This site asks a binder to cover a long, chemically mixed surface. Leucines, valines and aromatic rings lie among polar side chains and exposed loop backbone, with a cluster of basic residues toward one end. Burying the greasy parts without stranding the polar ones is the problem. The target is a UBC core domain-containing protein from Pentapetalae.

Target sequence: MLLYLGLMIHHGMEFSEDYPNKPPTVRFVSRMFHPNIYADGSICLDILQNQWSPIYDVAAILTSIQSLLCDPNPNSPANSEAARMFSESKREYNRRVREVVEQSWTAD

Starting binder: MSKKKKRIKEFLEKIADFLESIIEELLQKLRDKGNDLSEEDEEPIQIVLTLGEIITFLKAIIEDIEEEEEN

Predicted structure:
Amino acid sequence: MLLYLGLMIHHGMEFSEDYPNKPPTVRFVSRMFHPNIYADGSICLDILQNQWSPIYDVAAILTSIQSLLCDPNPNSPANSEAARMFSESKREYNRRVREVVEQSWTAD
Amino acid sequence: MSKKKKRIKEFLEKIADFLESIIEELLQKLRDKGNDLSEEDEEPIQIVLTLGEIITFLKAIIEDIEEEEEN
Repeated sequence: MLLYLGLMIHHGMEFSEDYPNKPPTVRFVSRMFHPNIYADGSICLDILQNQWSPIYDVAAILTSIQSLLCDPNPNSPANSEAARMFSESKREYNRRVREVVEQSWTAD
Repeated sequence: MSKKKKRIKEFLEKIADFLESIIEELLQKLRDKGNDLSEEDEEPIQIVLTLGEIITFLKAIIEDIEEEEEN
């Protein structure tokens, strides 16, 4: 099912003809509740924006994304509600993350 | 922490560690290719992103269990 979801819906990473001069577009396909992820699934991450370099490869991009998932950046709030909860109550934040994931499972 | 919650936490930690090891293996394969990527590499990229979402969910549960215990 996981592979089907990735193959049937769309890519998480799209490369333009200007790549590697411009960063790829990266978007989570599942609904996320995370301080640095916008409602449309796009990611507020400096190397995908102003700090892009053509030297970065896909593995570097993915490594930075994995690090961001684990350690939210308070200086790049894309979801102000998630950012507030993360700083004020990790318990409420973790509960909301679980609810959003559970809702994405039942919405399918 | 009750023994049931402790066992659940340990189980989830093992699952998260396993998924992280899969991600690192996939990342290494992608690193070995550098910029020599093809359409076949779309699937490993998607898998890494999806596993990252799953790990985030598991860690939210683990941290909630840990916050119920003060040790």

The binder is a 71-residue minibinder that meets the target through two helices and their connecting loop. None of these designs has been made or assayed, so every structure and every effect on binding is a prediction. Each mutant is built on the working design, the best so far, and compared with it.

## Mutant 1

T56->R scores above the starting design and becomes the working design. On the binder's second helix, threonine only grazes target L69 and V97. Arginine lies against both, reaches target H34 and hydrogen bonds to the backbone of target F33. A long nonpolar stem with a polar tip plausibly suits a greasy patch bordered by exposed backbone.

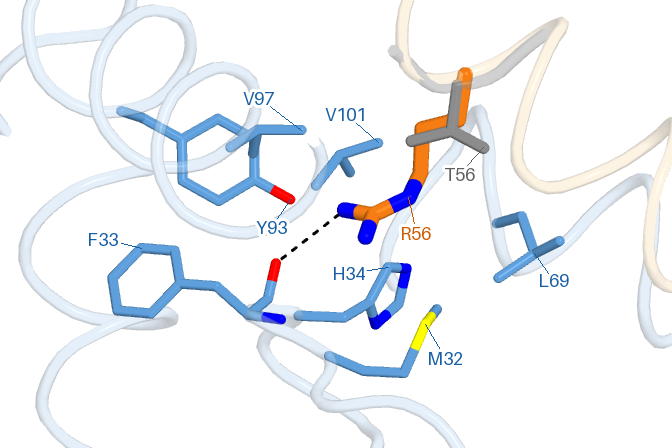
T56->R near target F33, H34, L69 and V97, with the old side chain gray, the new one orange and target residues blue. Throughout, dashed lines are the polar contacts of just the one model drawn; the text goes by what most predictions agree on, which may be fewer bonds.

## Mutant 2

L30->A/E68->D scores below the working design. Alanine gives up the first helix's light contact with target V58, A59 and L62, while aspartate, near the binder's C-terminus, gains a salt bridge to target R91. Lost nonpolar bulk may outweigh the new charge pair, though the two mutations are not separated.

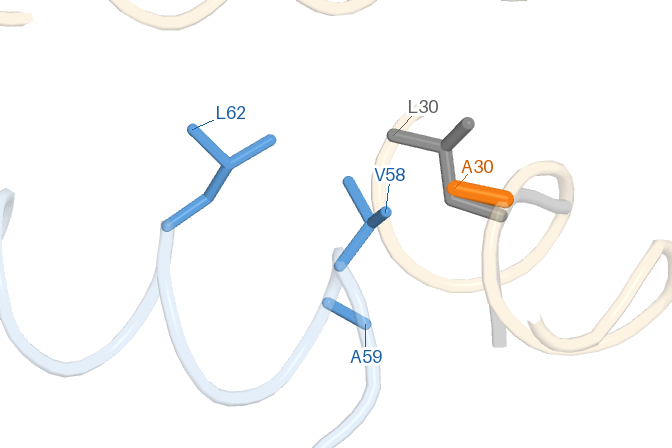
L30->A beside target V58, A59 and L62.

## Mutant 3

E39->F/L49->K scores far below the working design, and the binder can no longer be placed reliably. Both positions are on the second helix. E39 has no persistent target contact, whereas L49 rests on target F28 and L62. Putting a charge against those hydrophobic residues is the likelier culprit.

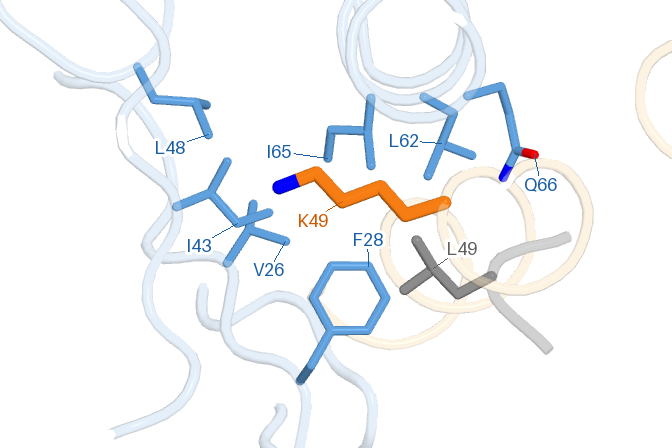
L49->K, laid onto the earlier design's pose, near target V26, F28 and L62.

## Mutant 4

R31->Q/E42->S/L49->M also scores far below. On the first helix, glutamine only brushes target D57 and A59, where arginine sat against A59. On the second, serine keeps glutamate's contact with target M8, and methionine adds target V26 to leucine's partners. Binder E68 even gains a salt bridge to target R91. The looser fit at 31 may matter, but these contacts hardly explain so large a drop.

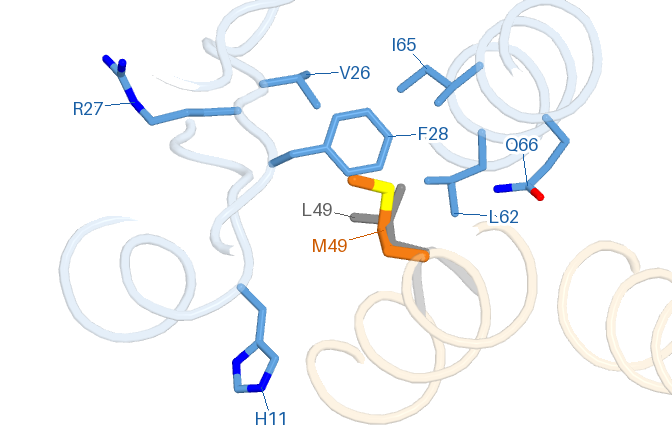
L49->M among target V26, F28 and L62.

## Mutant 5

L49->M/F57->Y scores above the working design, and both mutations are kept. Methionine retains target F28 and L62 and extends to G12 and V26. Further along the second helix, tyrosine preserves phenylalanine's contacts with target R98, V101, E102 and W105 and adds a hydrogen bond to E102, presumably through its hydroxyl. Either could supply the gain, but methionine is evidently tolerated, which shifts suspicion in mutant 4 toward positions 31 and 42.

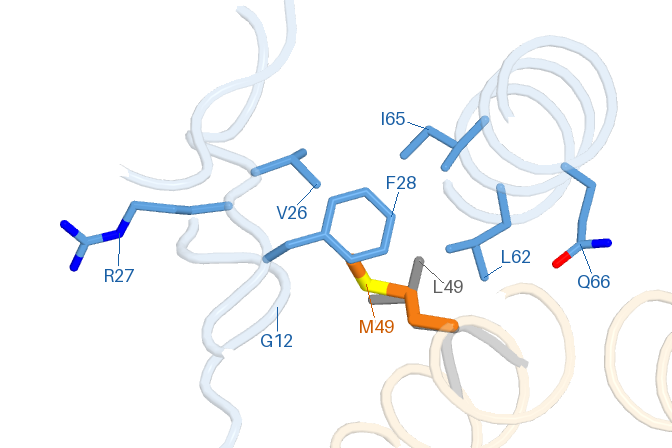
L49->M with target G12, V26, F28 and L62.

## Mutant 6

With N35->H/E42->M, the binder scores above the working design and replaces it. In the loop, asparagine scarcely reaches target Y19. Histidine lies against target Y19, P20 and D57 and hydrogen bonds to Y19 and the P54 backbone. Methionine trades a glancing contact with target H10 for packing on F15, which binder L37 now meets too. Both changes look sensible: a polar ring for a mixed surface and a greasy chain for an aromatic one.

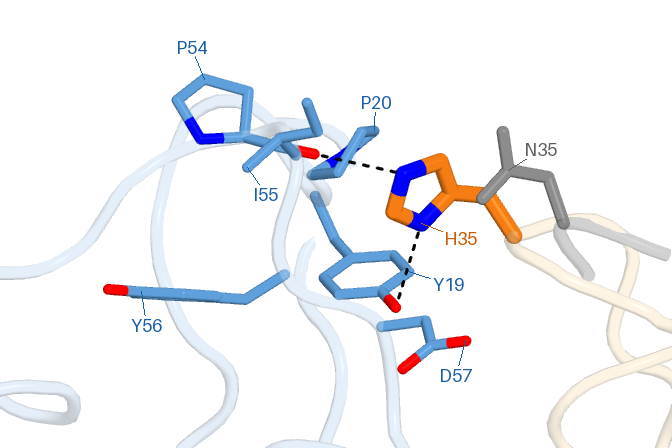
N35->H beside target Y19, P20, P54 and D57.

## Mutant 7

L37->Y/E67->Q scores below the working design. In the loop, tyrosine keeps target V58 and hydrogen bonds to its backbone, but exchanges F15 for Y19. Late in the second helix, glutamine reduces a salt bridge with target R91 to a neutral hydrogen bond. Either the lost F15 contact or the lost charge could be responsible.

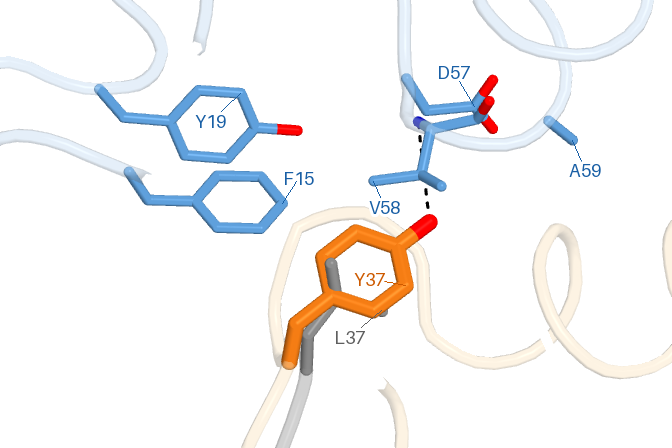
L37->Y near target F15, Y19 and V58.

## Mutant 8

Q46->H/V48->F/R56->W, all on the second helix, scores far below the working design. Histidine adds a hydrogen bond to target H11, while phenylalanine loses valine's backbone hydrogen bond to target Q66. Tryptophan covers more surface, including target M32 and V101, but forfeits arginine's hydrogen bonds to target Y93 and the F33 and L69 backbones. Binder L27, M49 and E53 also lose contacts, suggesting that the bulky rings disturb how the helices sit.

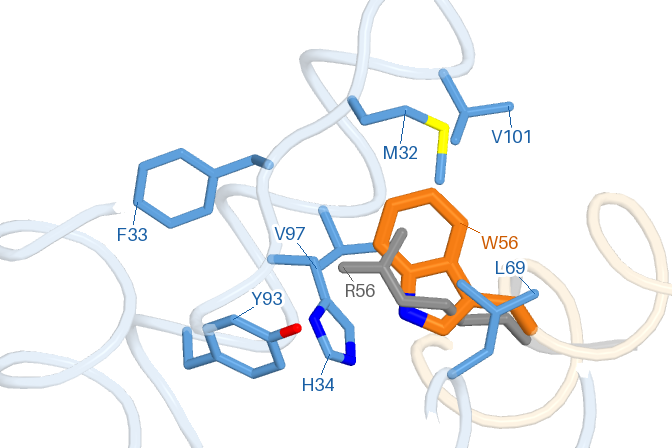
R56->W among target M32, F33, H34, L69 and V101.

## Mutant 9

For H35->V/E68->Y, the result is a score below the working design. Valine still touches target Y19 and P20, but leaves D57 and cannot replace histidine's hydrogen bonds. Binder R56 also loses its bond to the target L69 backbone. Tyrosine at 68 stays as marginal to target R91 as glutamate was, so the loop mutation is the more probable cause.

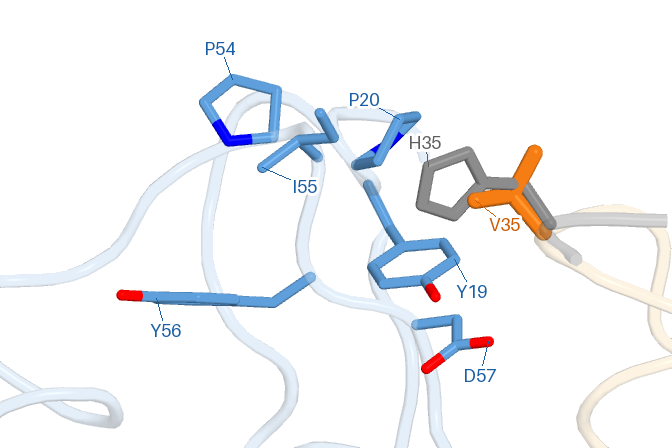
H35->V beside target Y19, P20, P54 and D57.

## Mutant 10

Q46->G/G52->L/E53->R scores above the working design, and all three second-helix mutations carry forward. Glycine largely withdraws from target H11, and leucine settles against target Q66, which G52 only skimmed. Arginine leaves target F28, keeps M32, reaches S30 and V101, and hydrogen bonds to target S104 and the R31 backbone.

The surroundings shift too. Binder R56 gains a hydrogen bond to target N94 and binder A60 meets target V97, while binder I45 loses target L62 and binder V48 loses target Q66. No single mutation can be credited.

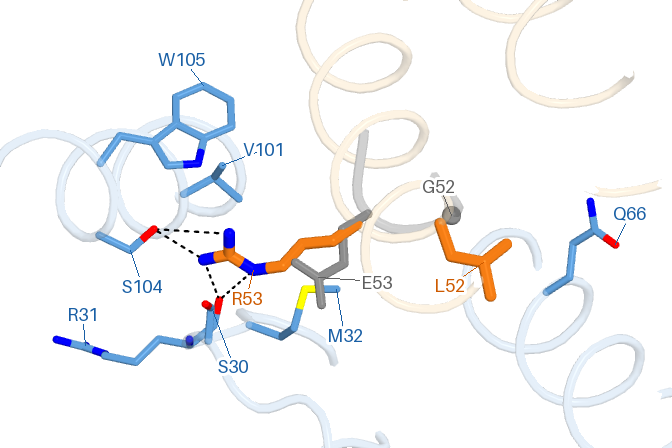
E53->R and G52->L with target S30, R31, M32, Q66 and S104.

## Mutant 11

R53->V scores about level with the working design, so arginine stays. Valine drops both hydrogen bonds but lies against target F28, M32 and V101, while binder L52 and I54 pick up target L69 and W105, respectively. Nonpolar packing can apparently substitute for arginine's polar contacts.

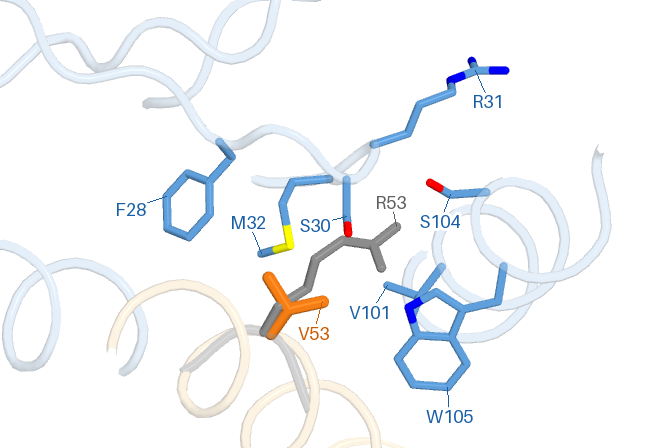
R53->V near target F28, M32, V101 and S104.

## Mutant 12

M49->W/R53->K/A60->V scores below the working design. Tryptophan adds target H11 and I65 to methionine's contacts. Lysine touches target F28 and hydrogen bonds to S30, but loses M32, V101 and both of arginine's bonds. Valine, later in the same helix, keeps target N94 and V97 but loses R98, as does binder I61. Binder R56 moves from target N94 back toward F33. Extra bulk at 49 or 60 may displace the helix.

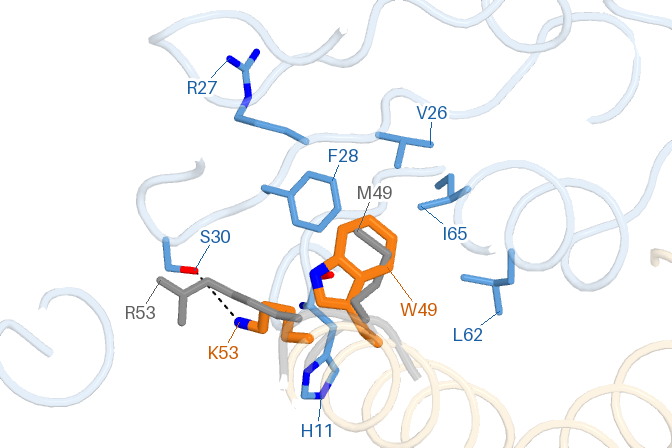
M49->W and R53->K with target H11, V26, F28, S30 and L62.

## Mutant 13

L27->Q/A60->P scores far below the working design. On the first helix, glutamine keeps leucine's contacts with target A59 and L62 and adds a hydrogen bond to T63, though it puts an amide on a greasy surface. Proline loses target R98 and, lacking a backbone NH, probably strains the second helix. Both are plausible liabilities.

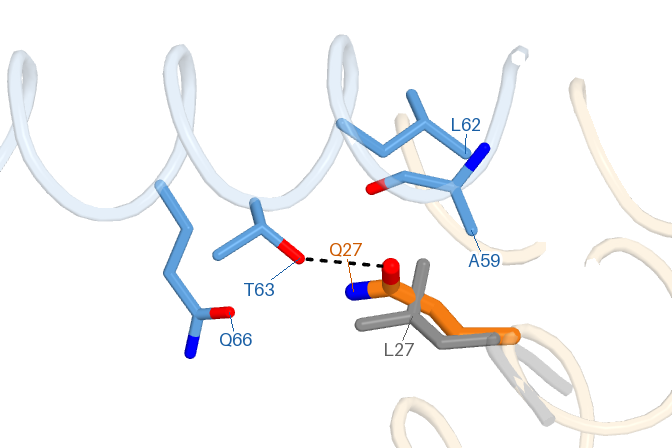
L27->Q beside target A59, L62 and T63.

## Mutant 14

R31->T/G34->D/A60->M scores far below too, with no dependable binding arrangement predicted. Threonine shortens the side chain resting on target A59. Aspartate replaces a loop glycine near target D57, risking charge repulsion. Methionine may overfill alanine's space against target N94, V97 and R98. Without a trustworthy structure, these remain guesses.

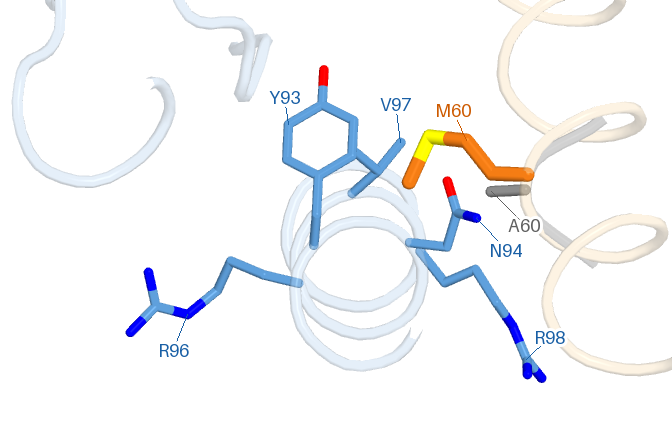
A60->M, laid onto the earlier design's pose, near target N94, V97 and R98.

## Mutant 15

E68->Q leaves the score essentially unchanged and is not kept. Both side chains only graze target R91, so this charge seems to contribute little.

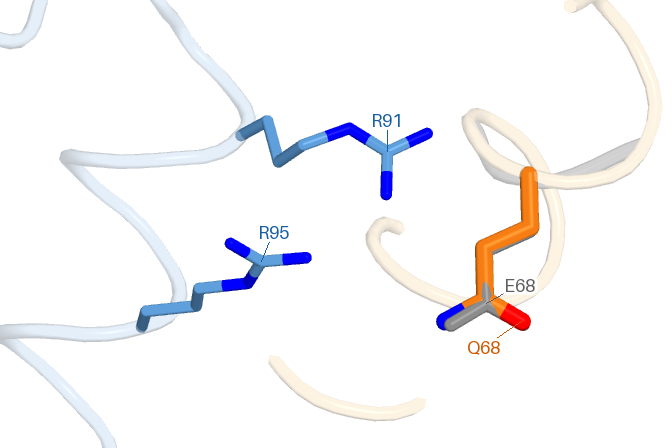
E68->Q near target R91 and R95.

## Mutant 16

E39->D scores on a par with the working design, which stands. Glutamate now touches target Y4, and the shorter aspartate holds no lasting contact. That interaction appears dispensable.

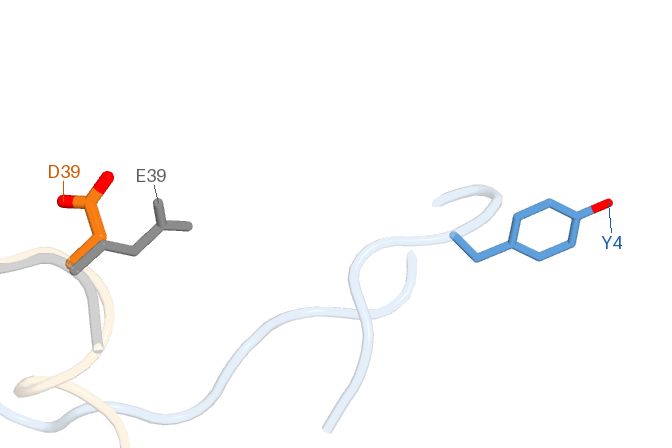
E39->D near target Y4.

## Mutant 17

L19->K makes no real difference to the score, and leucine stays. Neither residue at this first-helix position engages the target consistently, which probably explains why a charge is tolerated.

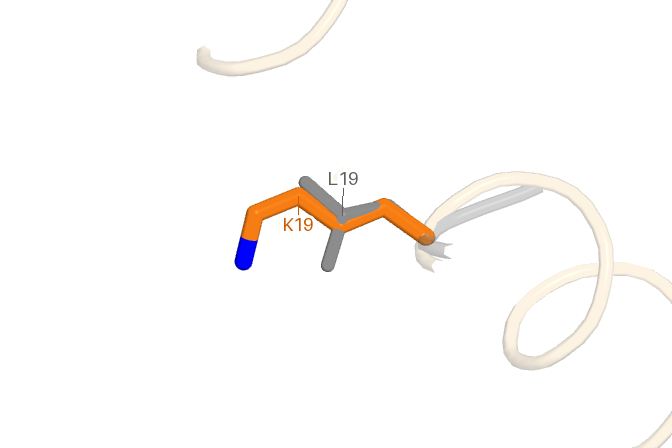
L19->K, with no target residue close enough to be drawn.

## Mutant 18

K59->L/I61->Q scores far below the working design, and the model cannot settle on a placement. On the second helix, K59 only brushes target C70, while I61 lies against target R98. Glutamine may remove nonpolar support for that arginine's stem or weaken the binder's own packing, though the leucine cannot be cleared.

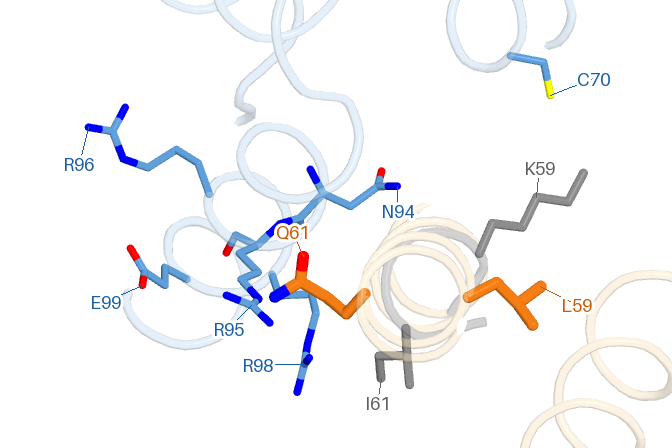
I61->Q and K59->L, laid onto the earlier design's pose, near target C70 and R98.

## Mutant 19

E24->Q/E39->N scores about the same as the working design and is not adopted. First-helix position 24 remains at the fringe of target Q66, asparagine loses target Y4, and binder E20 gains a hydrogen bond to target Q66. These peripheral exchanges seem to matter little.

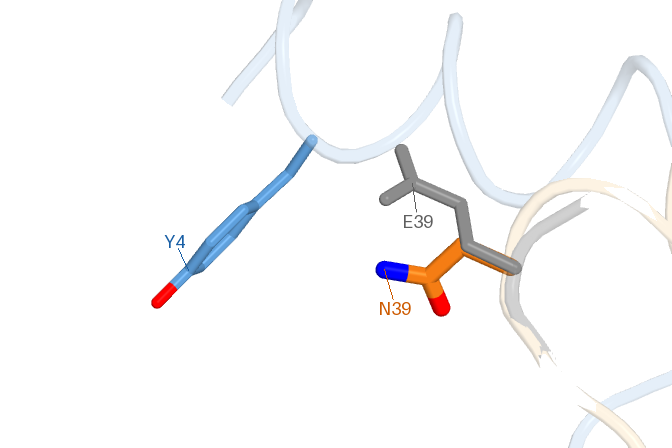
E39->N near target Y4.

## What this target wants

The best design overall is mutant 10, which carries N35->H/E42->M/Q46->G/L49->M/G52->L/E53->R/T56->R/F57->Y. It scores far above the start, with a confidently predicted interface.

Final binder: MSKKKKRIKEFLEKIADFLESIIEELLQKLRDKGHDLSEEDMEPIGIVMTLLRIIRYLKAIIEDIEEEEEN

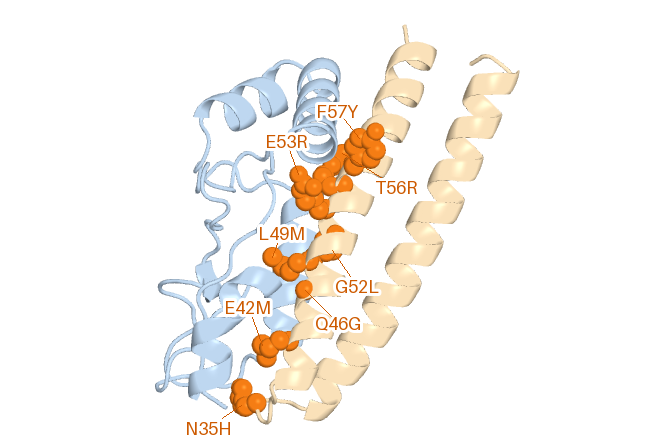
The final complex, with the target pale blue, the binder pale orange and side chains that differ from the start as orange spheres.

The predictions favor a hydrophobic stretch of binder L27, L37, M42, I45, V48 and M49 over target F15, V26, F28, V58 and L62, with binder L52 against target Q66. Around it, they favor side chains that can both pack and hydrogen bond: histidine at 35 for target Y19 and the nearby backbone, tyrosine at 57 for target E102 and W105, and arginine at 56. That arginine is the only gain shown in isolation, although its partners shift and it ends up bonded to target N94. Position 53 accepts arginine or valine.

Toward the target's basic end, the modelled interface uses a small A60, a nonpolar I61 and an acidic D64, which pairs with target R95 and R98. Binder positions 19, 24, 39 and 68 tolerate the polar substitutions tried in the level-scoring mutants.

The predictions argue against a charge at 49, large aromatics at 48 and 56, bulk or proline at 60, polar replacements at 27 and 61, and shortening binder R31. Those warnings all come from combined mutations, so they identify suspects rather than established causes.